The target is an RNA polymerase sigma factor 70 region 4 type 2 domain-containing protein from Mycobacteriaceae.

Target sequence: MVPSGGADQVKGALTQLSGRYRAMIYRSYYLGWTTAQIAADLGIDDDTVKGELHDALCALRAGLRSGAAQA

Starting nanobody, numbered sequentially: QVQLVESGGGLVQAGGSLRLSCAASGSSISSYQMGWYRQAPGKQREVVATSSARGRTNYADSVKGRFTISRDNDKNTVDLQMNNLKPEDTADYYCRAARLDSDGDVLSYWGQGTQVTVSS

Computed backbone of the complex, before any changes:
């Protein structure tokens, strides 16, 4: 369990993401779209969306680790 | 910023084979989803095969087992090997490079196309 500021750390990490990665997280988690639905909307294949989402989540996780270490 | 030039189209007998090549310049294709699309007269352009930047391939059902997409990031090319060709494969074939831009919108580039005609 992260002891302090977990919600603030997530918000901070989200704001540090590139626009591309934040948009992918928004589509997946806030809009609730499947990767297939995102792919159809963007006109690209599902595997490309899965890769972008994976990278976006990796960047978010790295930001959370950095924020926790600095805190 | 990416220019794509297709080659290798032509006239071929049904049952024959043909290899299309797409040469890219201006940027490396290593970060792009690459694909081959086709458009027959009076029809909408349809996807034939894609190769993701991560090495996954996908094919239209009508070409599975007959067509193979291959990318070479070092040569900056993407090829389509077409075997057991059928008259319904007759179309203009187009190369596409696509990726997400910094805002998360799709940025794509198209080649000029190469004609494939399959006679019975």
């Amino acid at each position: 369990m992260v002891p302090s500021g977990g919600a603030d750390q997530v918000k901070g990490a989200l704001t540090q993401l590139s626009g591309r990665y934040r948009a992918m997280i928004y589509r997946s988690y806030y809009l609730g779209w499947t990767t297939a639905q995102i792919a159809a909307d963007l006109g690209i294949d599902d595997d490309t969306v899965k890769g972008e989402l994976h990278d976006a989540l990796c960047a978010l996780r790295a930001g959370l680790r950095s924020g926790a270490a600095q805190a | 910023q990416v220019q794509l030039v297709e080659s290798g189209g032509g006239l071929v007998q049904a049952g024959g084979s043909l290899r299309l090549s797409c040469a890219a310049s201006g940027s490396s294709i290593s970060s792009y989803q690459m694909g081959w699309y086709r458009q027959a007269p009076g029809k909408q352009r349809e996807v034939v095969a894609t190769s993701s930047a991560r090495g996954r391939t996908n094919y239209a059902d009508s070409v599975k087992g007959r067509f193979t997409i291959s990318r070479d990031n070092d040569k900056n090319t993407v090829d389509l090997q077409m075997n057991n060709l059928k008259p319904e494969d007759t179309a203009d074939y187009y190369c596409r490079a696509a990726r997400l831009d910094s805002d998360g919108d799709v940025l794509s580039y198209w080649g000029q196309g190469t004609q494939v005609t399959v006679s019975s």

All structures and effects on binding here are computed from a model of the interface, not measured.

## Mutant 1

In the starting parent, T50 in CDR2 hydrogen-bonds to target D45, and R96 in CDR3 to the backbone of target G43. What do T50L and R96F do?

Prediction: Affinity decreases sharply, and no reliable binding pose emerges. Neither new side chain can donate those hydrogen bonds, which may explain the loss.

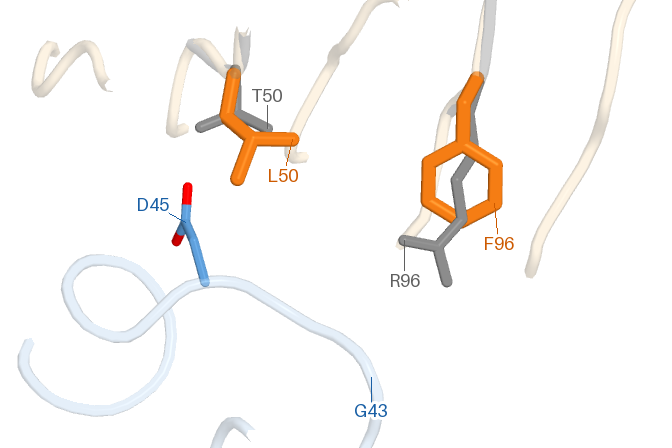
T50L and R96F overlaid on the parent's pose near target G43 and D45, with old side chains gray, new ones orange and target residues blue. The close-ups each come from a single predicted structure, whose polar contacts are dashed; a bond that most other predictions lack is treated as absent in the text.

## Mutant 2

Binder L100 rests against target R20, I44 and E52. Its CDR3 neighbors D101 and D103 graze R20, with D103 also near G19 and A23. How do L100D, D101R and D103S fare?

Prediction: Affinity falls steeply, leaving the pose uncertain. Aspartate is probably a poor fit beside target I44 and E52, and the new arginine may repel R20.

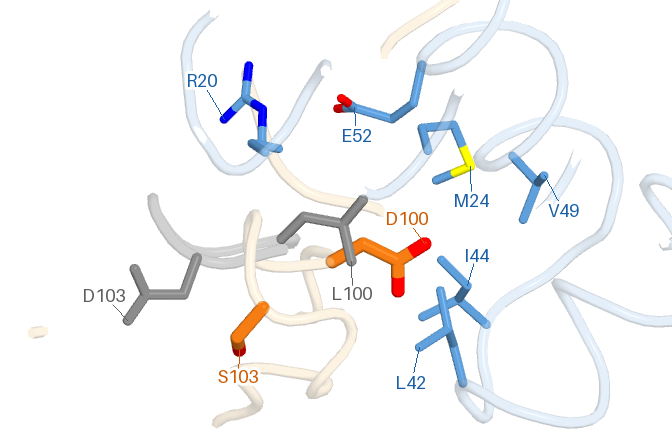
L100D and D103S overlaid on the parent's pose near target R20, I44 and E52.

## Mutant 3

Q33 in CDR1 lies against target I44 and D45, hydrogen-bonding to T48 and the D45 backbone. T50 also bonds to D45, while D103 makes only glancing contact. What follows from Q33H, T50N and D103N?

Prediction: A large decrease in affinity, with no dependable pose. The replacements are all polar, but hydrogen bonds around D45 may require a particular reach and angle.

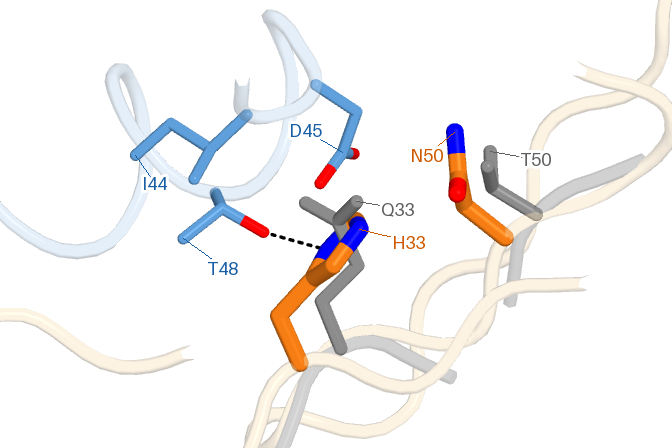
Q33H and T50N beside target I44, D45 and T48.

## Mutant 4

R54 in CDR2 lies over target G51 and forms a salt bridge with D55, while D103 skims G19, R20 and A23. What happens with R54P and D103V?

Prediction: Affinity drops heavily, and the model cannot place the binder with confidence. Proline cannot make the salt bridge and may also distort the loop.

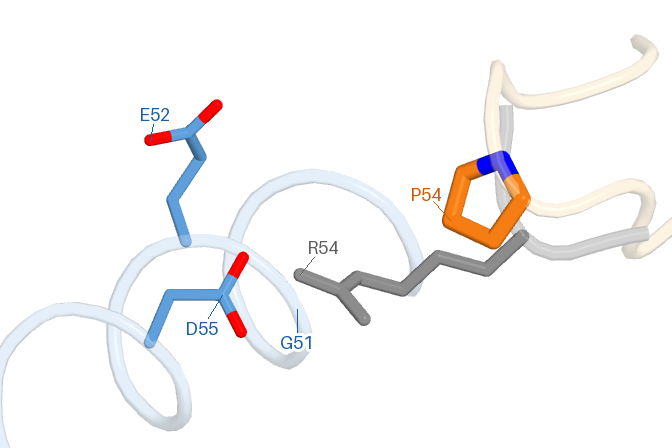
R54P near target G51, E52 and D55.

## Mutant 5

S52 in CDR2 lightly touches target D45, D47 and T48, and V106 in CDR3 sits against L42 and I44. How does the interface respond to S52N and V106Y?

Prediction: Affinity decreases greatly, without a trustworthy pose. Tyrosine may be too bulky for the valine's hydrophobic seat, though the replacements are not tested separately.

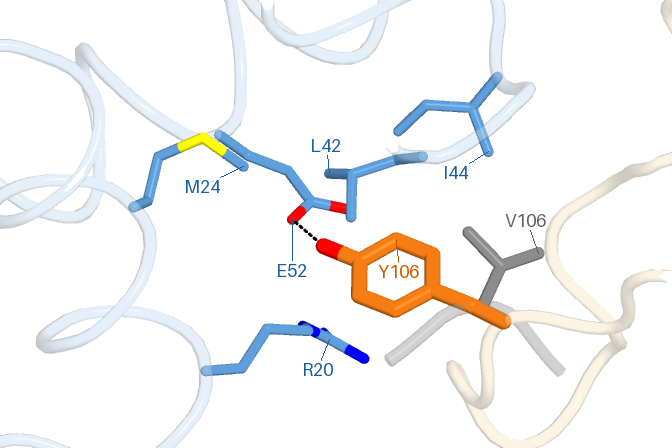
V106Y near target M24, L42 and I44.

## Mutant 6

Binder S52 borders target D45 and D47, and A98 in CDR3 just reaches I44. What do S52K and A98I bring?

Prediction: Affinity is much lower and the pose unresolved. Lysine complements the nearby acids in charge, but either larger side chain could crowd the interface.

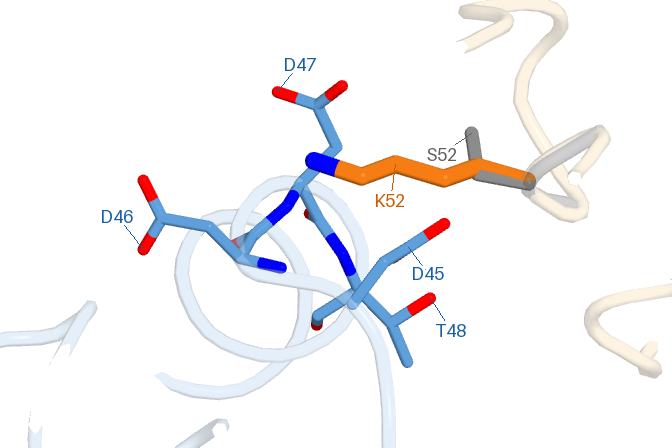
S52K overlaid on the parent's pose near target D45, D47 and T48.

## Mutant 7

Binder R54 pairs with target D55, and R96 bonds to the G43 backbone. What is the effect of R54I and R96S?

Prediction: Affinity again decreases sharply, with no convincing pose. Isoleucine lacks the charge and serine the reach that these contacts probably need.

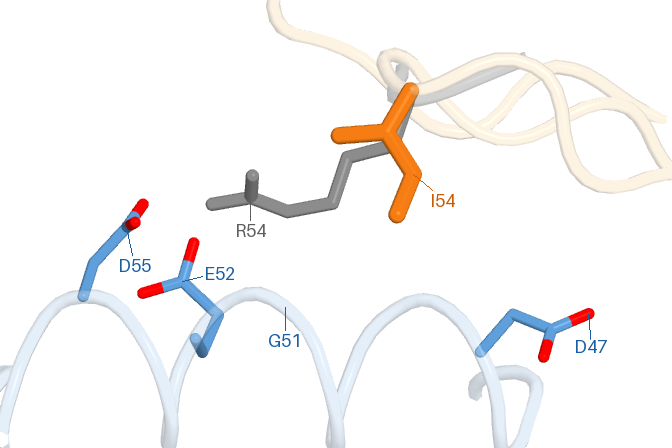
R54I overlaid on the parent's pose near target G51, E52 and D55.

## Mutant 8

Binder R54 meets target G51 and D55, while V106 covers L42 and I44. Where do R54K and V106P leave affinity?

Prediction: It decreases steeply, and no clear pose forms. Lysine keeps the charge but may not reproduce arginine's geometry, or proline may bend CDR3 out of place.

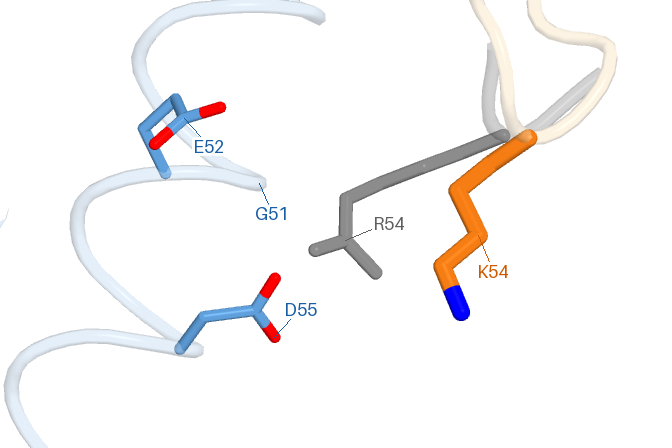
R54K beside target G51, E52 and D55.

## Mutant 9

R56 in CDR2 leans on target D47, and L100 on R20, I44 and E52. What changes with R56S and L100M?

Prediction: Affinity is about the same, so the parent stays. Serine touches and hydrogen-bonds to D47, while methionine keeps leucine's contacts and adds target M24. A flexible hydrophobic chain seems an adequate substitute at position 100.

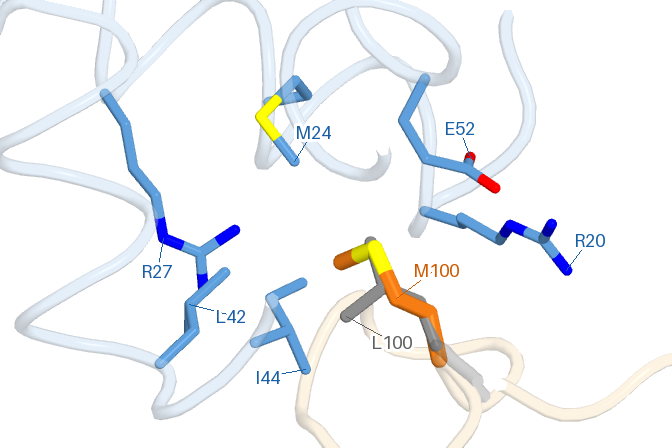
L100M among target R20, M24, I44 and E52.

## Mutant 10

Binder R56 contacts target D47, and S102 in CDR3 makes a backbone-to-backbone hydrogen bond with R20. How do R56L and S102A compare?

Prediction: Affinity holds roughly steady, and the parent is kept. Leucine still rests on D47, suggesting that position 56 needs no positive charge. Alanine preserves the bond to R20, which uses only main-chain atoms.

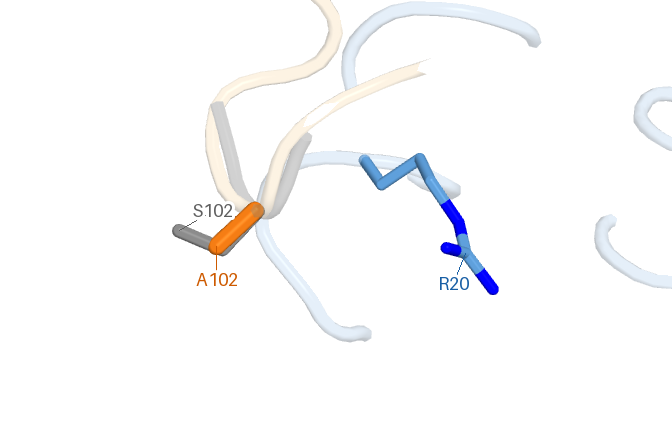
S102A beside target R20.

## Mutant 11

Binder S52 grazes target D45, D47 and T48, while the S102 backbone bonds to R20. What comes of S52N with S102N?

Prediction: Affinity increases, and this mutant becomes the parent. N52 fits against D45 and hydrogen-bonds to D45 and D47, and N102 retains the backbone bond. The longer reach of the amide at 52 plausibly helps, although its contribution is not isolated. This also casts suspicion on V106Y in mutant 5.

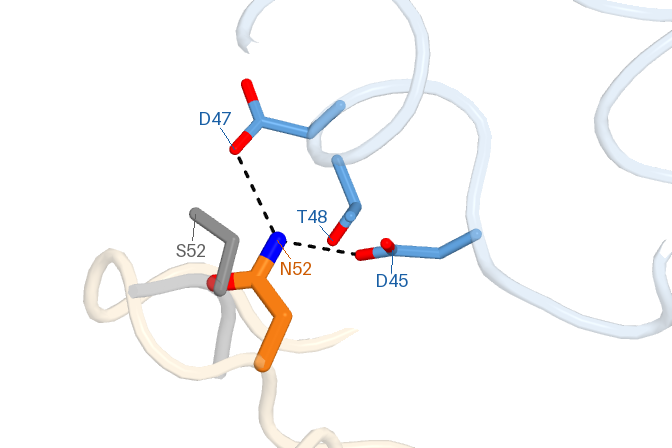
S52N beside target D45, D47 and T48.

## Mutant 12

In this parent, N58 in CDR2 brushes target D45, and the backbone of G104 in CDR3 hydrogen-bonds to R27. What do N58G and G104L do?

Prediction: Affinity suffers a large decrease, and the pose becomes unreliable. Leucine may not fit where glycine approaches the target helix, and glycine at 58 may loosen CDR2.

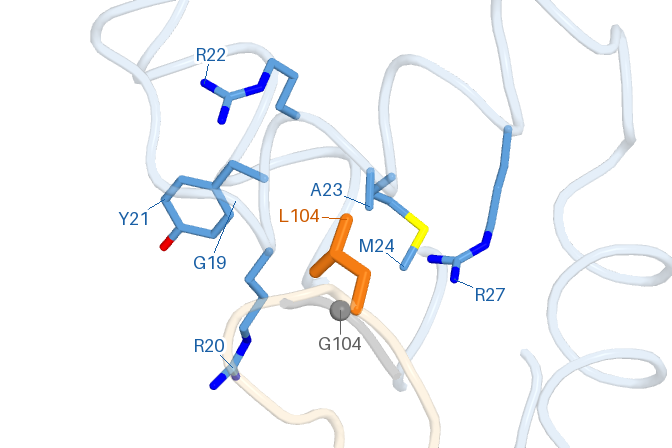
G104L overlaid on the parent's pose near target R20, A23, M24 and R27.

## Mutant 13

Binder R56 now forms a salt bridge with target D47, and D105 in CDR3 forms one with R27. S108 has no lasting target contact. What results from R56Y, D105N and S108D?

Prediction: Affinity increases, making this the new parent. Y56 lies against D47, N105 only grazes R27, and D108 still has no steady contact. Binder N52 trades its hydrogen bond with D47 for one with T48, L100 loses a backbone bond to R20, and V106 slips off I44. Tyrosine's broad ring may pack well, but with the salt bridges gone, the contacts do not readily explain the gain.

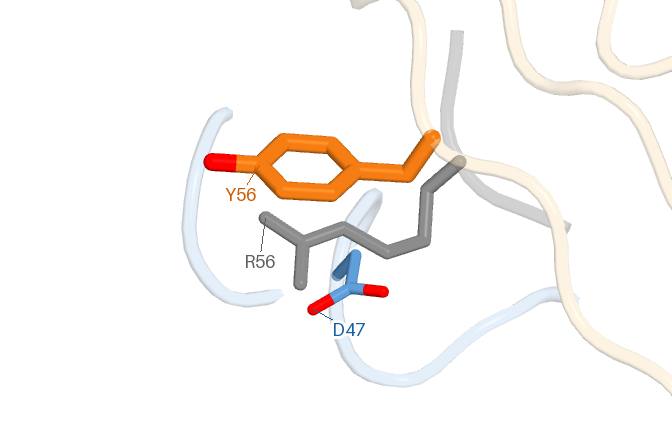
R56Y against target D47.

## Mutant 14

Binder D101 skims target R20, and D103 skims G19, R20 and A23. How do D101N and D103S fare?

Prediction: Affinity rises, and both replacements carry forward. The contacts remain just as light, so they offer no explanation. Removing negative charge may suit a binding site rich in acids, despite the nearby R20.

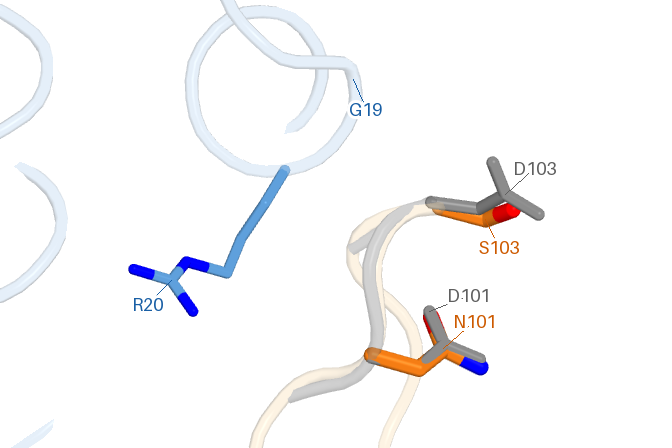
D101N and D103S near target G19 and R20.

## Mutant 15

Binder T50 touches and hydrogen-bonds to target D45, while N101 sits at the edge of R20. What happens with T50R and N101D?

Prediction: Affinity decreases sharply. R50 touches D45 without the hydrogen bond, and binder N58 loses its bonds to D45 and D47, although N52 gains one to D45. D101 only grazes R20. Since earlier parents carry D101, the likelier cause is a long arginine disturbing the network around D45.

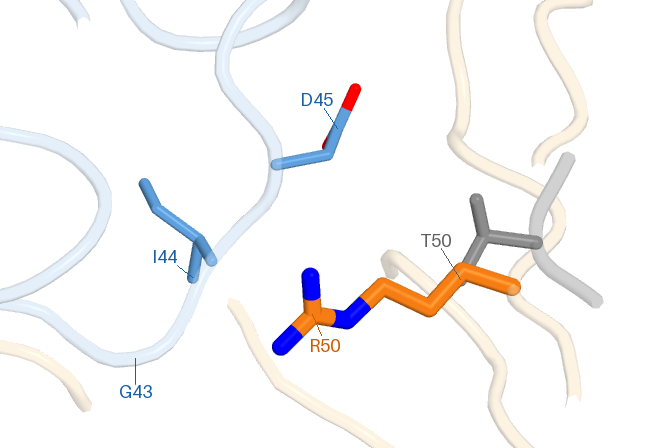
T50R near target G43, I44 and D45.

## Mutant 16

Binder Y56 rests on target D47, and V106 on L42. What is the effect of Y56R and V106L?

Prediction: Affinity decreases, so the parent stays. R56 restores the salt bridge to D47, and binder N52 gains bonds to D45 and D47, but L106 only brushes L42, G43 and I44. Binder Q33 loses hydrogen bonds to D45 and T48, and T50 loses its bond to D45. Leucine may seat less well than valine and shift the binder, though the reversal at 56 could also contribute.

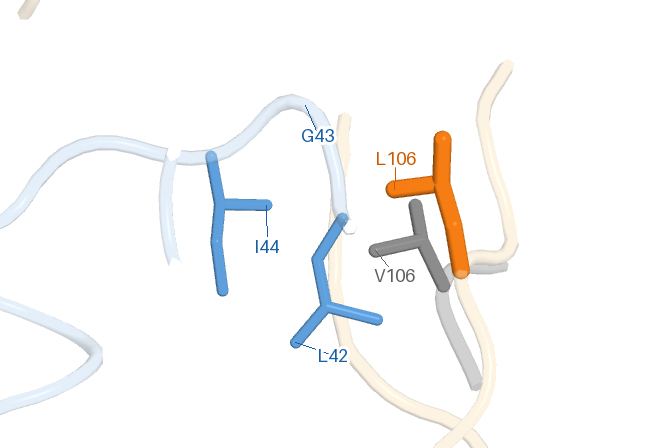
V106L near target L42, G43 and I44.

## What the target wants

The best design is mutant 14, carrying S52N, R56Y, D101N, S102N, D103S, D105N and S108D. Its predicted affinity is far above the start's, and its modelled interface is moderately confident.

Final sequence: QVQLVESGGGLVQAGGSLRLSCAASGSSISSYQMGWYRQAPGKQREVVATSNARGYTNYADSVKGRFTISRDNDKNTVDLQMNNLKPEDTADYYCRAARLNNSGNVLDYWGQGTQVTVSS

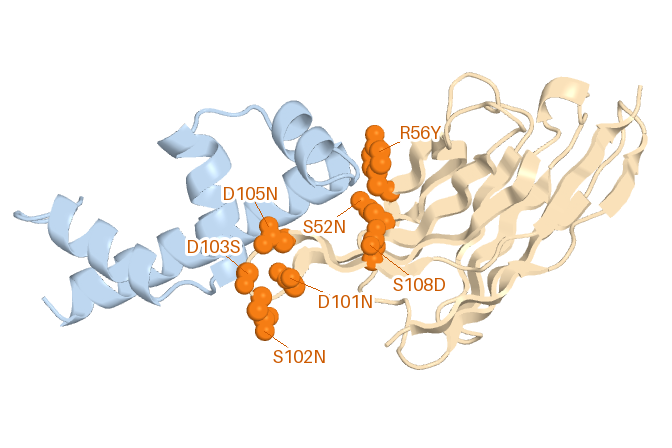
The final complex, with the target pale blue, the binder pale orange and the replaced side chains as orange spheres.

The predictions favor neutral hydrogen-bonding side chains at binder Q33, T50, N52 and N58, gathered around target D45, D47 and T48. They favor keeping arginine at 54, paired with target E52 and D55, and at 96, reaching the G43 backbone. Position 56 accepts varied side chains against D47, with tyrosine in the best design.

In CDR3, they favor leucine or methionine at 100 against target R20, I44 and E52, and compact valine at 106 against L42. Binder N102 and G104 hold target R20 and R27 through backbone bonds, with neutral polar residues at 101, 103 and 105.

Because replacements always come in groups, the cautions are inferences. The predictions disfavor lysine or arginine crowded beside target D45, an acid at binder position 100, added bulk at 104 or 106, and proline at 54 or 106.